Mutating a minibinder against a YjgF-like protein

The target is a YjgF-like protein: MSLSFVSTPDAPAAVGPYNQAVKVGNLLFASGSLGIDPATGKLVDGGLEAQTKQALRNLKTIIEAGGATIDKVVKTTVFLADMNDFATMNAIYSEFFGGHKPARSAVQVARLPLDGRFEIECIVSLA

The starting binder has 65 residues: MEIEILEEFEFTFEIDGGILEYKEYFVEFNGEDYHIVIAKLEDEDGEIYEAVFIKKLDKVYKFIH

This is the structural model for those sequences.
Amino acid sequence: MSLSFVSTPDAPAAVGPYNQAVKVGNLLFASGSLGIDPATGKLVDGGLEAQTKQALRNLKTIIEAGGATIDKVVKTTVFLADMNDFATMNAIYSEFFGGHKPARSAVQVARLPLDGRFEIECIVSLA
Amino acid sequence: MEIEILEEFEFTFEIDGGILEYKEYFVEFNGEDYHIVIAKLEDEDGEIYEAVFIKKLDKVYKFIH
């Protein structure tokens, strides 16, 4: 058994001891994506709404670089800085996935990296 | 030394290429909160792949499914 790693310049660079995604067998594990502009390395302006859209674009870019598509996402974990943002986040999330409905956990934490508003990670089927 | 389970989720997914068992834990240990994922895939040939992911979180407050 071996691991392989996903790295693309079209998503935010890993600035710590992690990879954008890891492949194991027929699964891709995407690291948490924040609403970071890949060109600047900084969170986009516009608060929760803008950050959610950018984070989902970053996630899609990583998934595609790993050889999968978003309709193969099995499970997401969503992290919010403020659960009062849930309805706004959820509308954008639902539009992003269209009719596809992966399993989901959603949690509020005291602080996200860079004081972000939204972070998403997922598991994707490569089969 | 004391571990407190804040929340846990267990899923079994039948996917193309096998059966995925997915366990997700949110725990508190020594005043720090962690997200732990334990994933096990048995593929169509019977090969087993396992992965464990651990991430430190800032304090967890609420869960929604």
């Amino acid at each position: 058994m071996s691991l392989s790693f996903v790295s693309t310049p079209d998503a935010p660079a890993a600035v710590g001891p992690y990879n954008q995604a890891v492949k194991v067998g027929n699964l891709l594990f995407a690291s948490g994506s924040l609403g970071i502009d890949p060109a600047t390395g900084k969170l986009v302006d516009g608060g929760l709404e803008a950050q959610t859209k950018q984070a989902l674009r970053n996630l899609k870019t990583i998934i595609e670089a790993g050889g999968a598509t978003i309709d193969k996402v099995v499970k997401t974990t969503v992290f919010l800085a403020d659960m009062n943002d849930f309805a706004t986040m959820n509308a954008i999330y639902s539009e992003f996935f269209g009719g596809h409905k992966p399993a989901r956990s959603a949690v509020q934490v005291a602080r996200l990296p860079l004081d972000g508003r939204f972070e998403i990670e997922c598991i994707v089927s490569l089969a | 030394m004391e571990i407190e389970i804040l929340e846990e989720f267990e899923f079994t997914f039948e996917i193309d290429g096998g059966i995925l068992e997915y366990k997700e834990y949110f725990v508190e240990f020594n005043g720090e909160d962690y997200h732990i994922v334990i994933a096990k895939l048995e593929d169509e040939d019977g090969e087993i792949y396992e992965a464990v992911f651990i991430k430190k979180l800032d304090k967890v407050y609420k869960f929604i499914h």

The site lies mostly on the target's beta strands. It combines hydrophobic residues, including Leu27, Phe29, Val74, Phe79 and Val107, with charged ones, including Lys72, Lys75, Glu119 and Glu121. The binder covers this surface with side chains from its first four strands, while its fifth strand pairs with the target backbone at Ala106 and Gln108. All structures and binding effects described here are computed predictions, not measurements.

Mutations always refer to the binder. Each variant is made from, and compared with, the parent sequence, meaning the best design so far.

Variant 1. Should Tyr22Arg/Tyr49Val/Phe63Leu/Ile64Gly be adopted, the target is predicted to be held far more weakly. No reliable bound arrangement emerges. In the parent, binder Tyr22 lies against target Lys75 and Ile123, so arginine may bring like charges together. The other mutations shrink side chains that touch the target, and the blame cannot be divided.

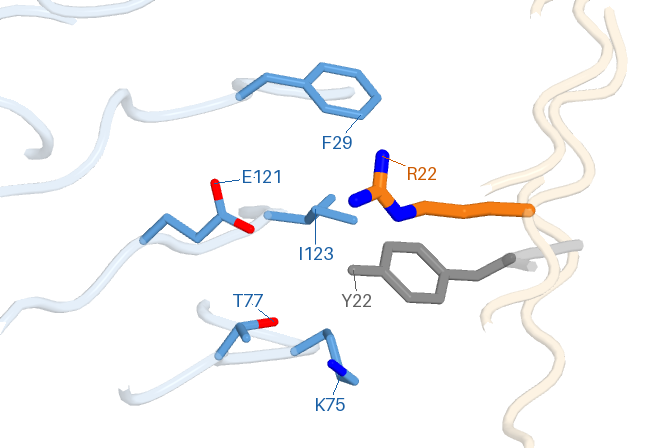
Tyr22Arg near target Lys75, Glu121 and Ile123, with the old side chain gray, the new one orange and target residues blue. Each close-up shows one of several predicted models, with close polar atoms joined by dashes; the text follows the consensus of the predictions, so the two can differ.

Variant 2. If Phe26Met is tested, it is expected to come out behind the parent sequence. Either side chain reaches target Val107 from strand 2, but binder Phe11 loses target Lys75 and Ala103, while binder Phe9 picks up Lys75. The rigid ring may seat the sheet better than flexible methionine.

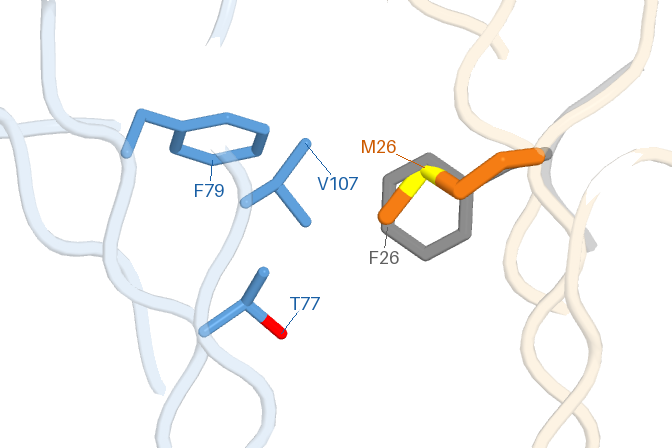
Phe26Met with target Thr77, Phe79 and Val107.

Variant 3. Predicted binding to the target, given Phe11Leu/Phe13Gln/Glu24Pro/Lys62Arg, drops sharply. The binder cannot be placed with confidence. Its original Glu24 forms a salt bridge with target Lys75 and hydrogen bonds to target Thr77 and Ser105. Proline can do neither and suits strands poorly, although losing the strand 1 rings beside target Ala103 may also matter.

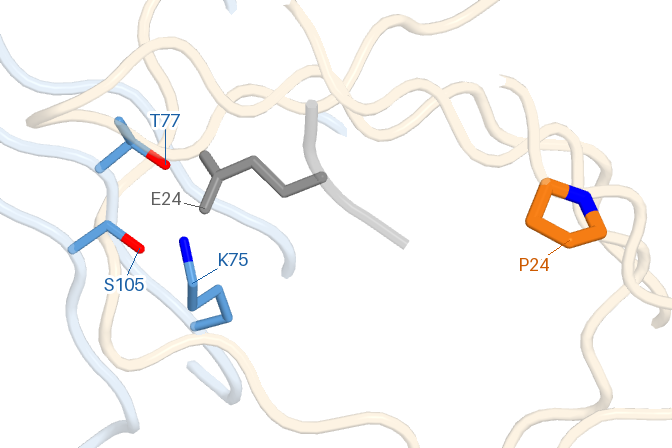
Glu24Pro laid onto the parent's pose, with target Lys75, Thr77 and Ser105.

Variant 4. Bottom line on Tyr22Glu/Leu57Phe/Asp58Leu/Ile64Gly: much poorer predicted binding. The modelled complex is uncertain. In the parent, binder Ile64 rests against target Met83 and Phe86 and pairs with the backbone of target Ala106. Glycine removes the side chain and could loosen strand 5, but it is not tested alone.

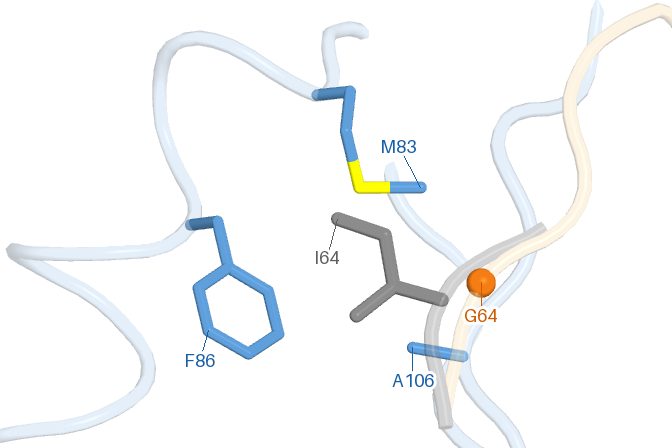
Ile64Gly with target Met83, Phe86 and Ala106.

Variant 5. Should Asp16Glu/Gly17Leu/Phe26Trp/His35Leu be adopted, the computed hold on the target becomes far weaker. There is no trustworthy geometry to inspect. Crowding is plausible, since leucine replaces a loop glycine that skims target Asn26 and Ala127, and tryptophan enlarges the ring facing target Val107.

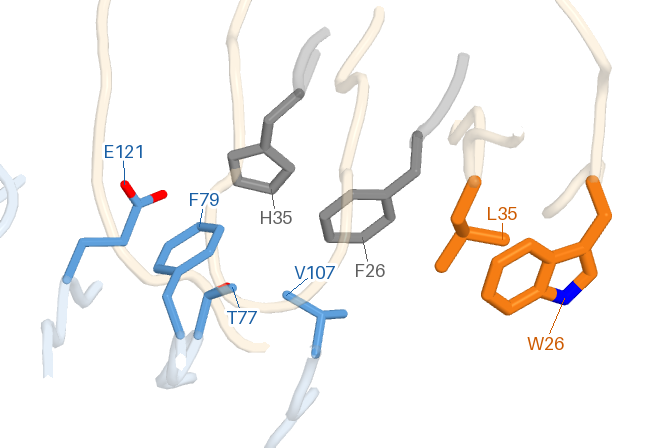
Phe26Trp/His35Leu laid onto the parent's pose, with target Thr77, Phe79 and Val107.

Variant 6. If Phe9Leu/Gly17Pro/Lys55Ile/His65Ile is tested, it is predicted to finish far behind the parent sequence. Its placement is unresolved. Isoleucine cannot keep the salt bridges from binder Lys55 to target Glu119 and Glu121, and proline restricts the binder loop at position 17. Either could contribute.

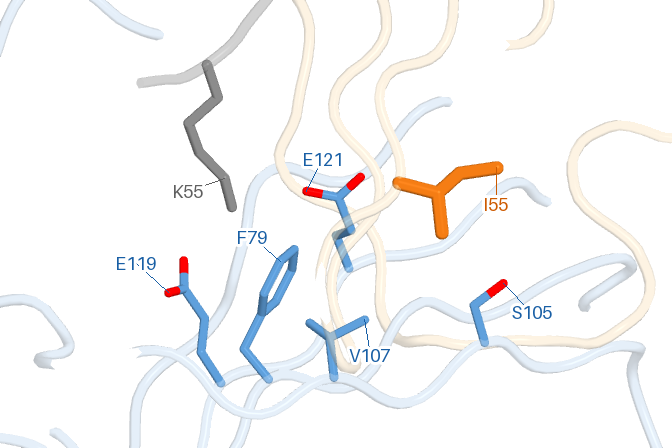
Lys55Ile laid onto the parent's pose, with target Phe79, Glu119 and Glu121.

Variant 7. Modelled binding, given Phe9Gln/Leu20Arg/Ile48Leu/Tyr61Gln, drops. Binder Gln9 and Gln61 make new hydrogen bonds to target Ser105 and Gln108, respectively. However, Gln61 gives up the tyrosine's contact with target Val109, binder Arg20 abandons target Leu27, and binder Asp16 loses its salt bridge to target Lys72. The polar gains apparently do not repay these losses.

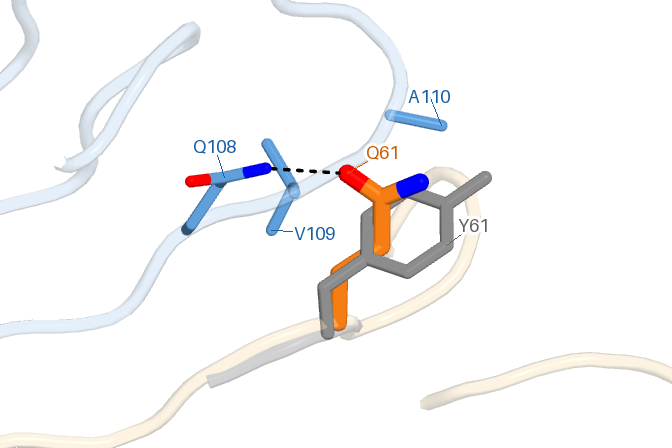
Tyr61Gln with target Gln108, Val109 and Ala110.

Variant 8. Bottom line on Lys55Glu: poorer predicted binding. The strand 4 lysine lies along target Phe79 and pairs with target Glu119 and Glu121. Glutamate forfeits these interactions and puts a negative charge close to target Glu121. This single mutation suggests that the acidic patch wants a positive partner.

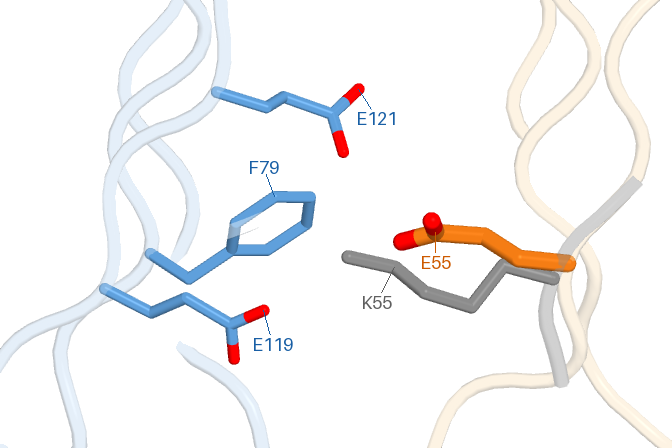
Lys55Glu with target Phe79, Glu119 and Glu121.

Variant 9. Should Phe9Pro/Phe11Val/Phe26Tyr/Phe63Val be adopted, the target is expected to be held much more loosely. No dependable complex is found. The parent's phenylalanines cover target Lys75, Ala103, Ser105 and Val107. Reduced packing and a proline within strand 1 are possible causes, but they cannot be separated.

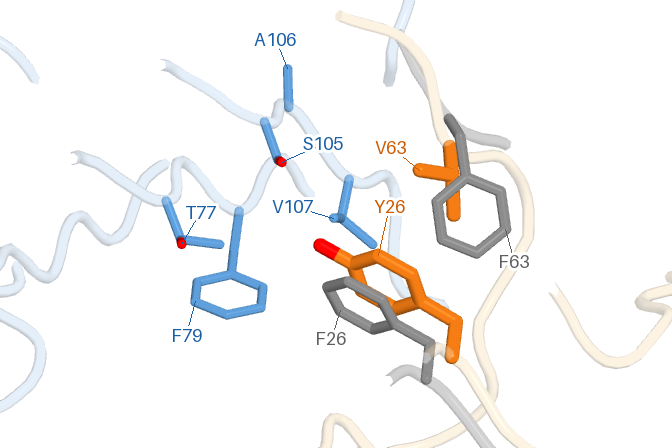
Phe26Tyr/Phe63Val with target Phe79, Ser105 and Val107.

Variant 10. If Phe11Tyr/Lys55Glu/Asp58Asn/Lys62Tyr is tested, it is predicted to trail the parent sequence. The new contacts are uncertain. The charge reversal at binder position 55 is already unfavorable alone, so we learn little about the rest, including the replacement of binder Lys62 beside target Met83. The starting design remains the parent.

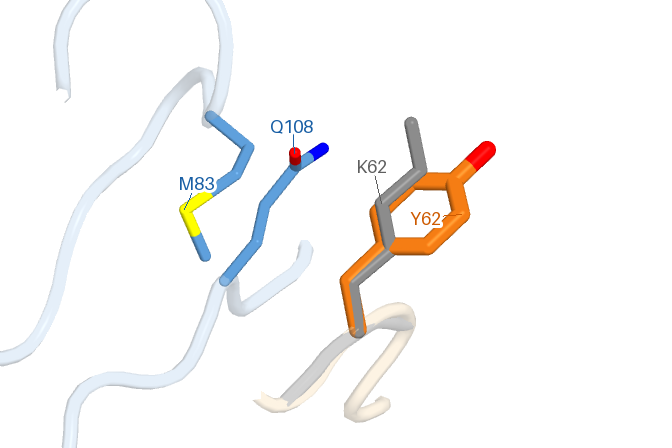
Lys62Tyr with target Met83 and Gln108.

Variant 11. Predicted binding, given Ile15Leu, rises greatly. The strand 1 isoleucine only grazes target Leu27, Val74 and Ser125, whereas leucine settles against Val74. The backbone of binder Gly17 gains a hydrogen bond to target Asn26, which binder Leu41 stops touching, and binder Phe53 reaches target Val22. The two isomers differ in where they branch, so the benefit probably comes from shape. Leu15 is carried forward in the new parent sequence.

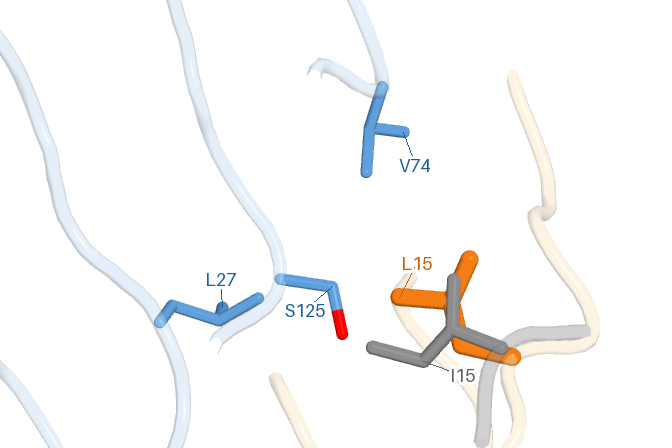
Ile15Leu with target Leu27, Val74 and Ser125.

Variant 12. Bottom line on Leu41Tyr: poorer computed binding. This strand 3 position still touches target Leu27, but its surroundings change. Binder Asp16 trades its salt bridge with target Lys72 for contacts with target Ser125 and Ala127, and binder Gly17 loses its bond to target Asn26. The larger ring may displace that loop.

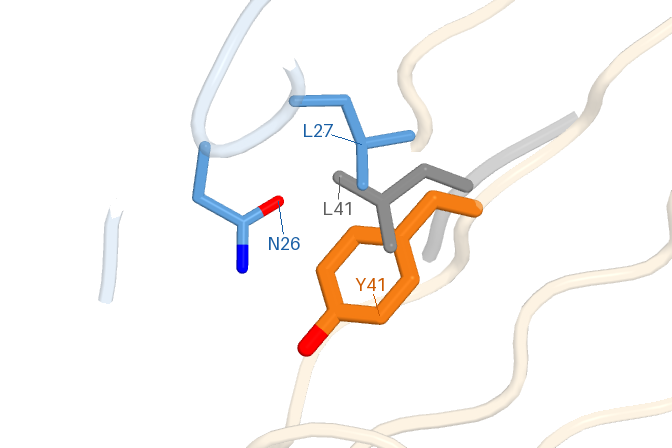
Leu41Tyr with target Asn26 and Leu27.

Variant 13. Should Phe11Val/Phe13Tyr/Glu24Tyr/Asp58Glu be adopted, the predicted grip on the target weakens greatly. The binder finds no convincing position. Tyrosine at binder position 24 removes the charge that pairs with target Lys75 and adds bulk, a plausible cause, though confounded by the other mutations.

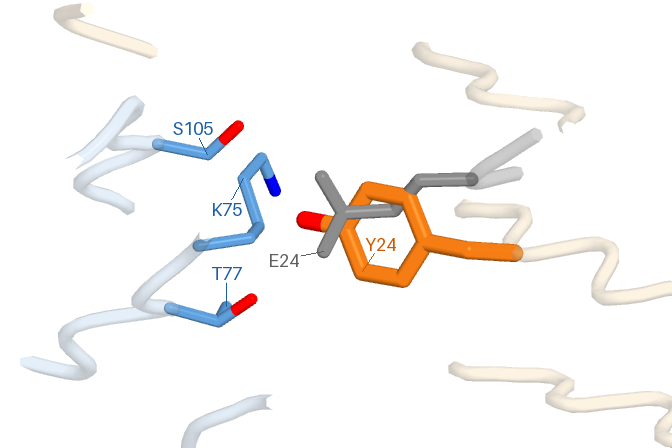
Glu24Tyr with target Lys75, Thr77 and Ser105.

Variant 14. If Glu24Leu is tested, it is expected to come out far behind the parent sequence. This mutation alone leaves the complex undefined. Leucine suits strands but cannot replace glutamate's polar bonds to target Lys75, Thr77 and Ser105. We infer that this network anchors the binder, which also fits the variants carrying proline or tyrosine here.

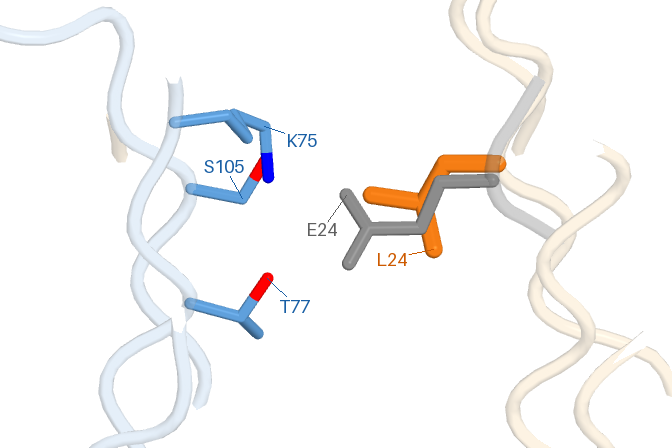
Glu24Leu with target Lys75, Thr77 and Ser105.

Variant 15. Modelled binding, given Asp16Glu/His35Leu/Val60Ile/Phe63Val, rises. Binder Glu16 preserves the salt bridge to target Lys72, and binder Leu35 keeps target Phe79 but releases Thr77. Binder Ile60 remains peripheral. Binder Val63 retains only target Val107, whereas the parent's ring also reaches Met83, Ala106 and Gln108. Although binder Leu57 gains target Val109, the contacts do not readily explain the improvement, and no single mutation earns the credit. All four are carried forward. Note that three appeared in variants 5 or 9, so a poor combination need not condemn each member.

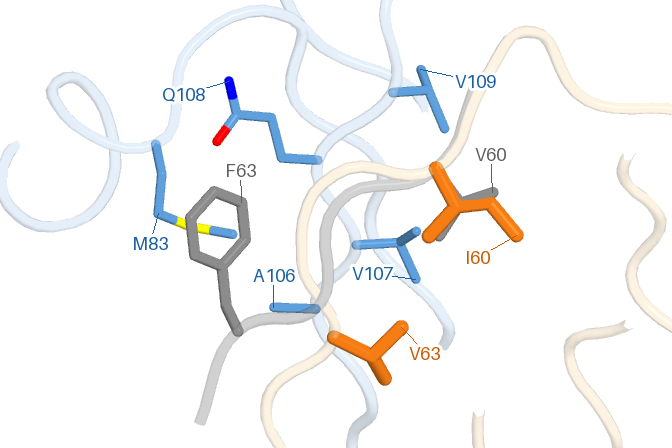
Val60Ile/Phe63Val with target Met83, Val107, Gln108 and Val109.

Variant 16. Bottom line on Gly17Gln: much poorer predicted binding. Glycine bonds to target Asn26 through its backbone. Glutamine bonds to target Ser125 and the Asn26 backbone, and lies against target Asn26 and Ala127. Elsewhere, binder Tyr22 loses a hydrogen bond to target Lys75 and binder Phe53 leaves target Val22, while other packing returns. Contacts alone hardly explain so large a fall. The loop may need glycine's conformational freedom, consistent with the leucine and proline variants.

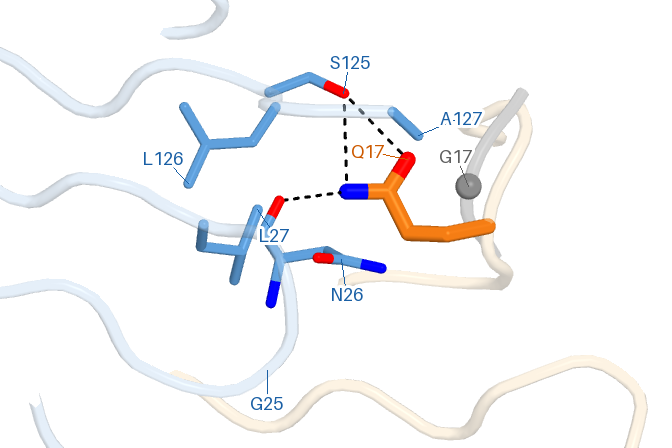
Gly17Gln with target Asn26, Ser125 and Ala127.

The best design overall carries Ile15Leu/Asp16Glu/His35Leu/Val60Ile/Phe63Val. Its interface is modelled with confidence, and it is predicted to bind far better than the start.

Final sequence: MEIEILEEFEFTFELEGGILEYKEYFVEFNGEDYLIVIAKLEDEDGEIYEAVFIKKLDKIYKVIH

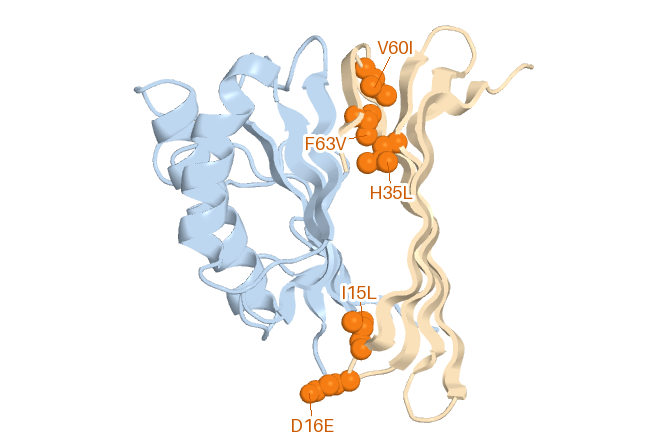
The final complex, with the target pale blue, the binder pale orange and side chains that differ from the start as orange spheres.

What does this target want? The predictions favor a hydrophobic sheet with well-placed charges. Single mutations give the clearest support to binder Glu24 opposite target Lys75, binder Lys55 beside target Glu119 and Glu121, and binder Leu15 against target Val74. They also favor phenylalanine over methionine at binder position 26, leucine over tyrosine at 41, and glycine at 17.

The best model also keeps an acid at binder position 16 for target Lys72, aromatic rings at binder positions 13, 22, 49, 53 and 61, and the backbone pairing of strand 5, although none of these is tested in isolation. The predictions argue against removing the acid at binder position 24, reversing the charge at 55, or adding bulk at 17 or 41, even when the change brings new hydrogen bonds.